Interviewer: A histidine sits among the greasy side chains of a helix, beside a strand near the start of the chain. That is our site on YdaF, a putative bacterial ribosomal N-acetyltransferase.

The target is: MGAISIKIDRESRHAEMGYWIGVPYWGHGYCTEAAEALLEHAFHGLELERVFAHHFKTNPASGRVMEKLGMSCEGCLRRHFFKWGDYIDLMIYGILRSEWIARTQQEGNKRESL

The starting nanobody, numbered sequentially, is: QVQLVESGGGSVQAGGSLRLSCAASGSTYILLILGWFRQAPGKEREGVAALDSLFGNTYYANSVKGRFTVSLDNAKNTVYLQMNSLKPEDTALYYCAASEWLILNGGRRFRAQYWGQGTQVTVSA

Modelled complex:
Amino acid sequence: MGAISIKIDRESRHAEMGYWIGVPYWGHGYCTEAAEALLEHAFHGLELERVFAHHFKTNPASGRVMEKLGMSCEGCLRRHFFKWGDYIDLMIYGILRSEWIARTQQEGNKRESL
Amino acid sequence: QVQLVESGGGSVQAGGSLRLSCAASGSTYILLILGWFRQAPGKEREGVAALDSLFGNTYYANSVKGRFTVSLDNAKNTVYLQMNSLKPEDTALYYCAASEWLILNGGRRFRAQYWGQGTQVTVSA
Repeated sequence: MGAISIKIDRESRHAEMGYWIGVPYWGHGYCTEAAEALLEHAFHGLELERVFAHHFKTNPASGRVMEKLGMSCEGCLRRHFFKWGDYIDLMIYGILRSEWIARTQQEGNKRESL
Repeated sequence: QVQLVESGGGSVQAGGSLRLSCAASGSTYILLILGWFRQAPGKEREGVAALDSLFGNTYYANSVKGRFTVSLDNAKNTVYLQMNSLKPEDTALYYCAASEWLILNGGRRFRAQYWGQGTQVTVSA
């Protein structure tokens, strides 16, 4: 069982989604439904512009979940954390409001965003 | 800097009411969980009530359920604790607390990032 955490920057209108308590909560097909509900609330309920998330490179299952959610890989922060006796790369994924809206419309309508 | 400023404490007879306020300022991020803790002399600090500002869920210690109500005025960035039917055992220093992070799954915990200085509540028999 895992948990999803969120932090919202009011002025920039973006949210960071992350894992909590040192255990990756983004892995293994777990929480895709919870993450989809969170994105829907972020973009529709809160009208945010962007949601981003990151995962340790050593947990590629988290990246696959983020891709299933329609998020794009935005980069790799090399040797960003020192944990468990080693440096760990951090992968960054993001999704924009226009991309979330276009994802829904792509099933039956022309994309509005470029 | 995030600041939490409590007000509304005081002395009251058992059965009375008080309303605590906590005004939050200085945060770039939305404070997603806000709440109240209390500490009586010689006792551990304990959670009293909390509210998540994203979904509006509220949480109460068993000892205060039905008597205390936590609420939030988003426009004023102020969280309130309405305390009714007060008992001498409610006597304590009451602290406002807040976090910019919200954990959304079951097993949710309030891990405060910011604390106020506290306001004294004294309930006499």

Designer: Every structure and effect here comes from comparing computed models of the complex, not from measurement. CDR1 and CDR3 run along the target's strand, while CDR2 meets that histidine, H41. Each candidate faces the reference, the best design so far.

Interviewer: What about L32→Y, W101→Y, I103→M and R109→Y?

Designer: L32 rests on target I6 and I8, and W101 covers target S5 to K7 and E16. I103 grazes the strand; R109 lacks steady contact. Predicted affinity is far lower, with no reliable pose. Tyrosine may fit either packing position poorly.

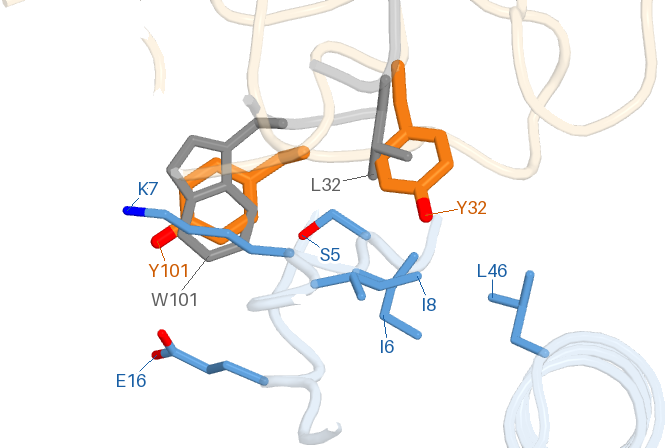
W101→Y and L32→Y near target I6, K7 and I8, with old side chains gray, new ones orange and target residues blue. In every panel, a dashed line is a polar contact in that particular model; the text goes by what most predictions agree on, which may be fewer bonds.

Interviewer: T28→V with L102→W?

Designer: T28 brushes target D9 and R10; L102 pairs backbones with target I6. These replacements are predicted to impair binding severely, leaving the pose uncertain. Tryptophan might crowd the paired strands.

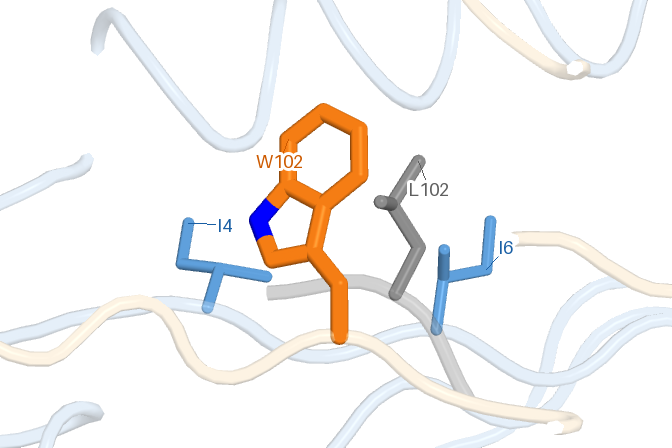
L102→W, overlaid on the earlier pose, beside target I4 and I6.

Interviewer: F55→L and N105→S?

Designer: F55 leans on target H41; N105 touches target A3 and hydrogen-bonds to target Y30. Predicted affinity is essentially unchanged, so the reference stays. L55 shifts to target L38, and S105 keeps A3 without the hydrogen bond, which may be dispensable.

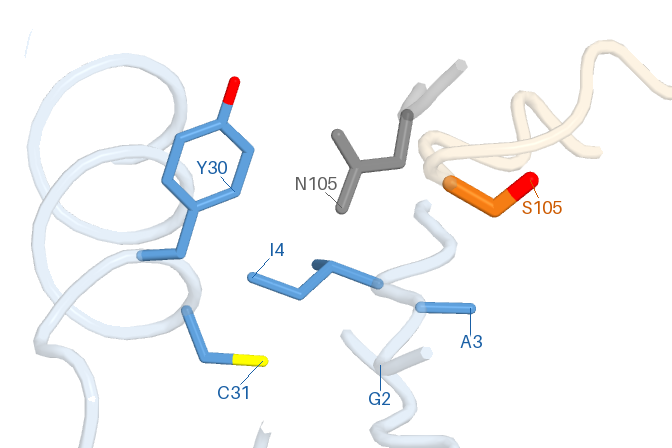
N105→S near target A3 and Y30.

Interviewer: Y29→N, L104→P, R109→K and R111→Y?

Designer: Y29 lies across target K7 to D9. L104 pairs backbones with target I4 and touches target L38. Neither arginine makes steady contact. Predicted affinity falls sharply, and no pose is dependable. Proline lacks the amide hydrogen used in strand pairing, one possible cause.

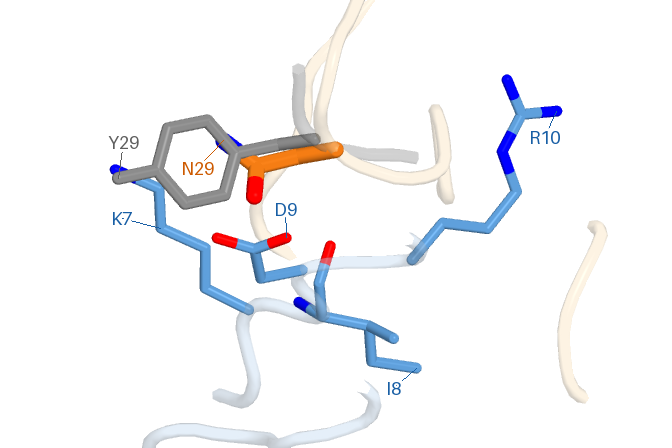
Y29→N beside target K7 to R10.

Interviewer: E100→T with N105→S?

Designer: E100 forms a salt bridge with target K7; N105 meets target A3 and Y30. Predicted affinity is lower, without a convincing pose. S105 is tolerated alongside L55, so suspicion falls on losing the glutamate.

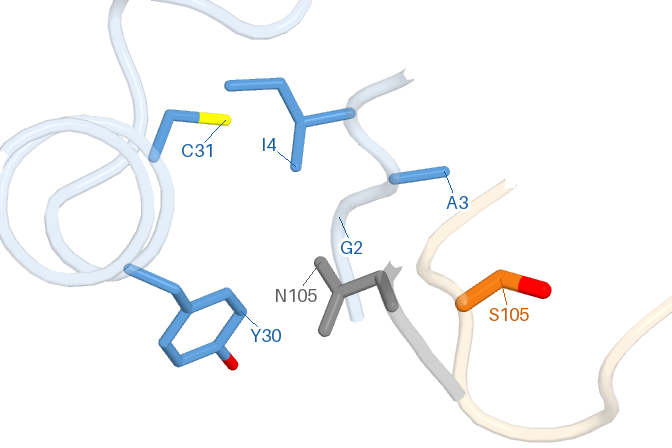
N105→S with target A3, I4 and Y30.

Interviewer: Y29→I, L32→F, R109→K and R111→A?

Designer: Y29 and L32 both contact target I8, while the arginines have no regular partner. The set is predicted to impair binding greatly. The pose is unresolved, perhaps because CDR1 no longer fits the strand.

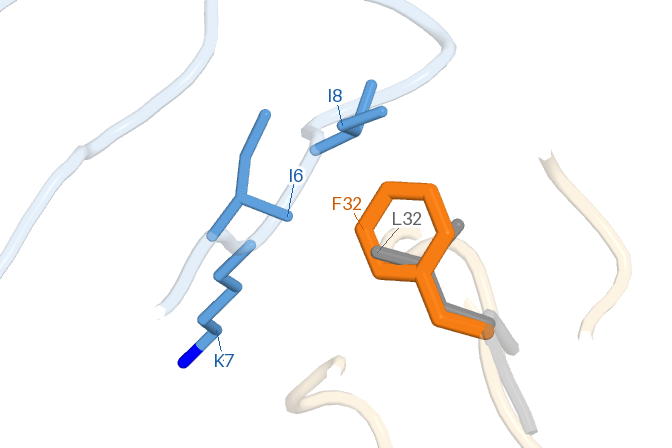
L32→F, superimposed on the earlier pose, near target I6 to I8.

Interviewer: E100→T with L104→V?

Designer: E100 holds target K7, and L104 meets target I4 and L38. Predicted affinity drops, with no settled pose. Both candidates carrying T100 decline, suggesting that a short, neutral side chain suits the lysine poorly.

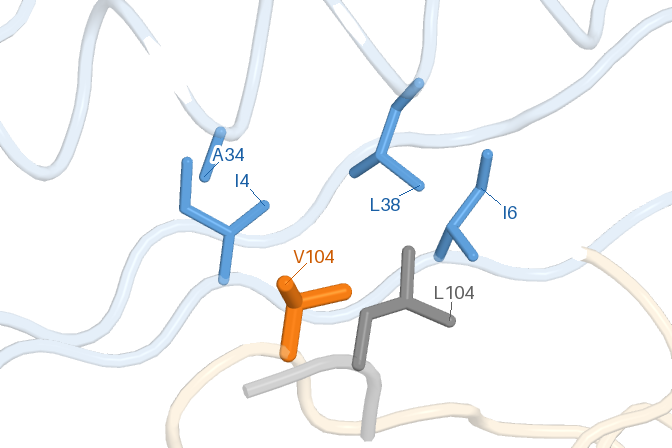
L104→V near target I4 and L38.

Interviewer: Y29→N, W101→D, I103→F and N105→W?

Designer: Y29 and W101 cover the target's strand, I103 skims it, and N105 reaches target A3 and Y30. Predicted affinity is much lower, and placement is unreliable. Trading two broad rings for small polar groups plausibly costs packing.

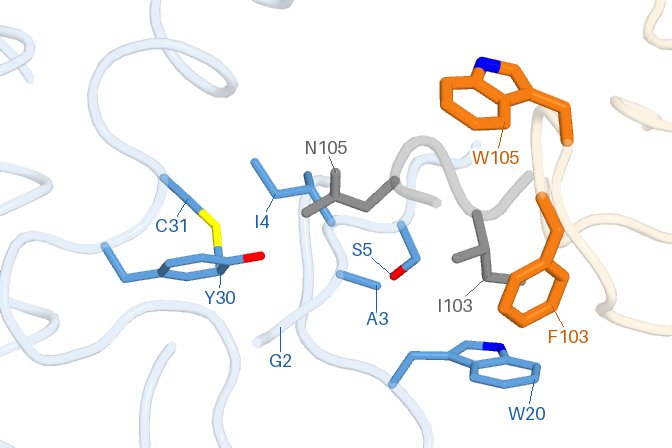
N105→W and I103→F, laid onto the earlier pose, near target A3, W20 and Y30.

Interviewer: I30→L, L32→F, F55→Y and L102→G?

Designer: I30 and L102 pair backbones with target I8 and I6, L32 touches both, and F55 meets target H41. Together they are predicted to impair binding heavily. No trustworthy pose emerges; flexible glycine could loosen the pairing.

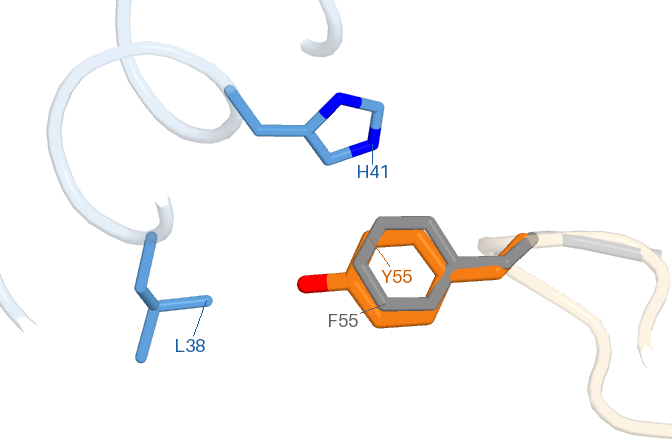
F55→Y, placed on the earlier pose, beside target L38 and H41.

Interviewer: S27→G and L102→R?

Designer: S27 grazes target R10, and L102 bonds to the backbone of target I6. Predicted affinity is lower. G27 loses steady contact, while R102 keeps the backbone bond. A charge beside greasy I6 may be unwelcome.

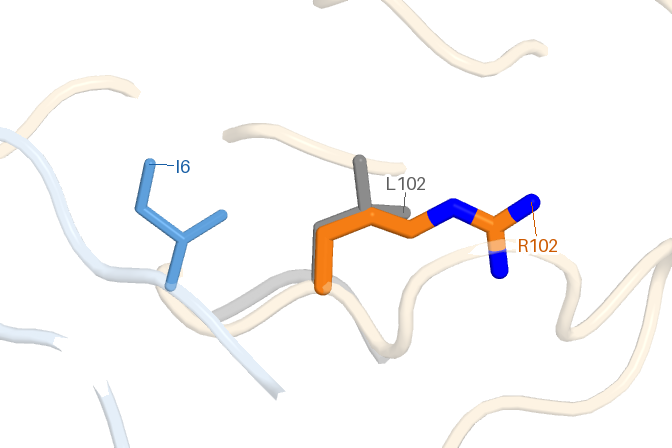
L102→R beside target I6.

Interviewer: T28→R and L54→F?

Designer: T28 only brushes target D9 and R10; L54 sits against target H41 and L46. This pair is predicted to improve binding and becomes the reference. R28 makes a salt bridge with D9 and pairs backbones with R10. F54 contacts target I6, I8, L38, H41, A42 and L46, adding a backbone hydrogen bond with H41. Charge matching and a ring filling the hydrophobic patch between strand and helix may both contribute.

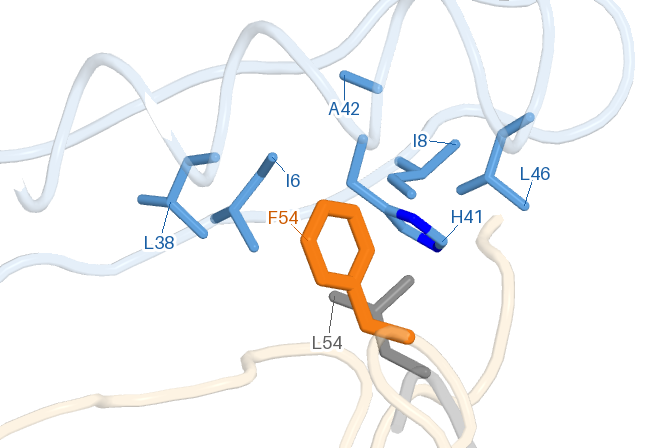
L54→F among target I6, I8, L38, H41, A42 and L46.

Interviewer: Y29→R and I103→Y?

Designer: Y29 spans target K7 to D9 and now has a backbone hydrogen bond with target R10; I103 skims target A3 to S5. Predicted affinity plunges, with no credible pose. Arginine might be repelled by K7 and R10, but neutral replacements also accompany lost poses, so the missing ring is a likelier common cause.

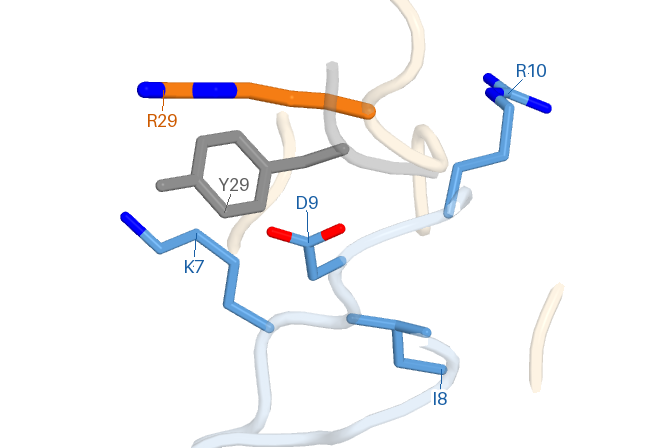
Y29→R, overlaid on the earlier pose, near target K7 to R10.

Interviewer: S99→N, I103→T, L104→V and N105→S?

Designer: S99 has no steady partner, I103 grazes the strand, L104 meets target I4 and L38, and N105 touches target A3. Predicted affinity is higher, and all four enter the reference. N99 still lacks steady contact, T103 also brushes target W20, V104 keeps the I4 bond but loses L38, and S105 retains A3. These contacts don't explain the gain, though threonine and valine generally favor strands.

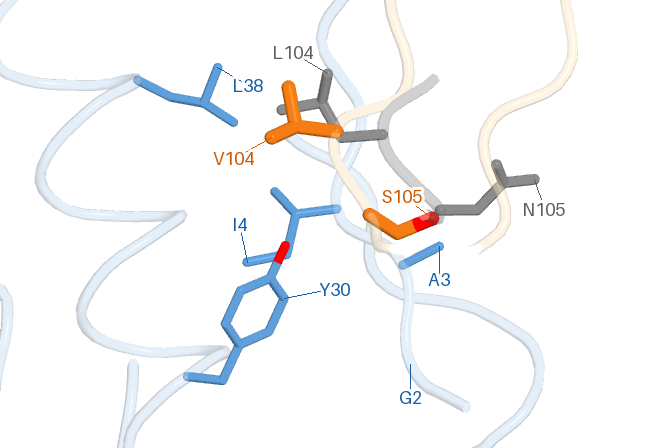
L104→V and N105→S near target A3, I4 and L38.

Interviewer: L32→Y, L102→I, T103→R and S105→L?

Designer: L32 touches target I6 and I8, L102 bonds and packs with I6, and T103 and S105 lie by target A3. The combination is predicted to impair binding substantially. I102 keeps its contacts, R103 presses on A3, and L105 gains target I4 and A34. However, Y32 loses I6 and binder F55 loses target L38, so added bulk may disturb the hydrophobic patch.

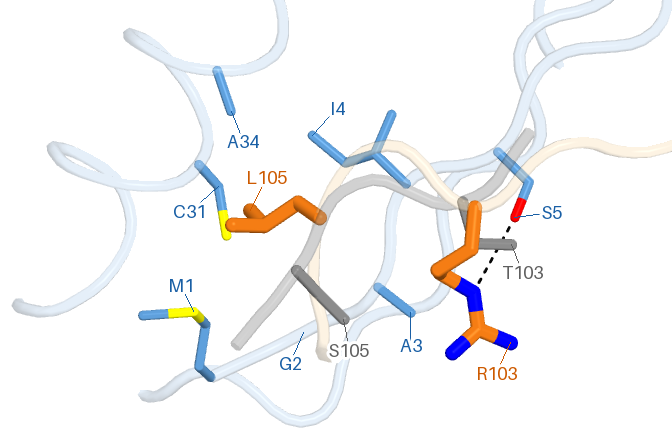
S105→L and T103→R near target A3, I4 and A34.

Interviewer: I30→R, L31→F, L102→V and T103→I?

Designer: I30 meets target I8 and R10, L31 grazes R10, L102 holds target I6, and T103 skims the strand and target W20. Predicted affinity is far lower. R30 keeps its contacts, F31 has no steady ones, and V102 keeps only its backbone bond. Binder W101 also loses target I6 and E16, so thinner packing may be responsible.

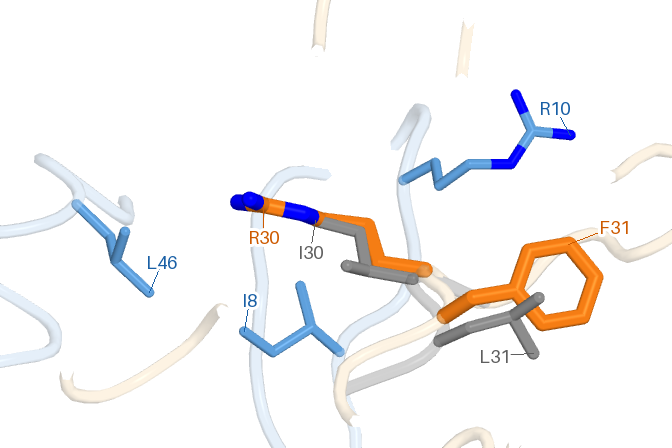
I30→R and L31→F near target I8, R10 and L46.

Interviewer: R28→H and F55→L?

Designer: R28 bonds with target D9 and R10; F55 rests on target L38 and H41. Predicted affinity drops steeply. H28 merely brushes D9 to E11, and L55 keeps only H41. Since L55 is tolerated in the starting design alongside S105, losing the arginine's bonds seems the likelier cause.

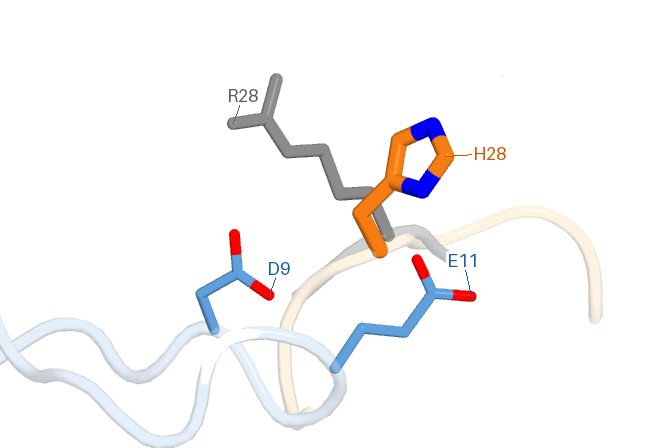
R28→H near target D9 and E11.

Interviewer: Which design comes out best?

Designer: The one carrying T28→R, L54→F, S99→N, I103→T, L104→V and N105→S. Its predicted affinity is far higher than the start's, with moderate confidence in the interface.

Its sequence is: QVQLVESGGGSVQAGGSLRLSCAASGSRYILLILGWFRQAPGKEREGVAALDSFFGNTYYANSVKGRFTVSLDNAKNTVYLQMNSLKPEDTALYYCAANEWLTVSGGRRFRAQYWGQGTQVTVSA

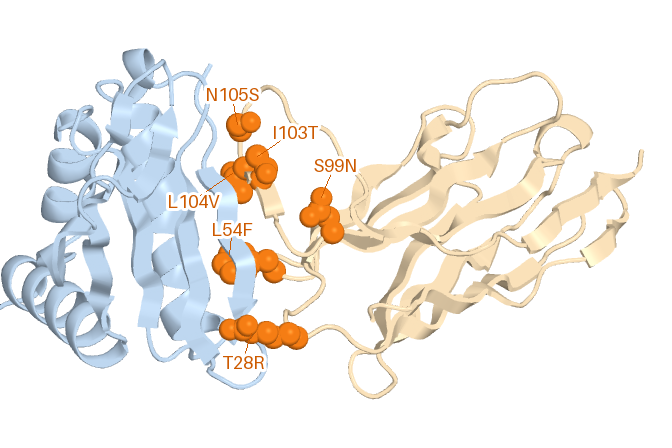
The final complex, with target pale blue, binder pale orange and changed side chains as orange spheres.

Interviewer: So what does this target want?

Designer: The predictions favor backbone pairing along its strand, with binder R28, I30, L102 and V104 meeting target R10, I8, I6 and I4. They favor a positive charge at 28 facing target D9, phenylalanine at 54 between strand and helix, broad rings at 29 and 101, leucines at 32 and 102, and compact residues from 103 to 105. Glutamate at 100 seems worth keeping, though its salt bridge with target K7 is absent from the best model. They disfavor rings at 32, proline at 104, and removing Y29 or L102. Because replacements always come in groups, each single-position preference remains an inference.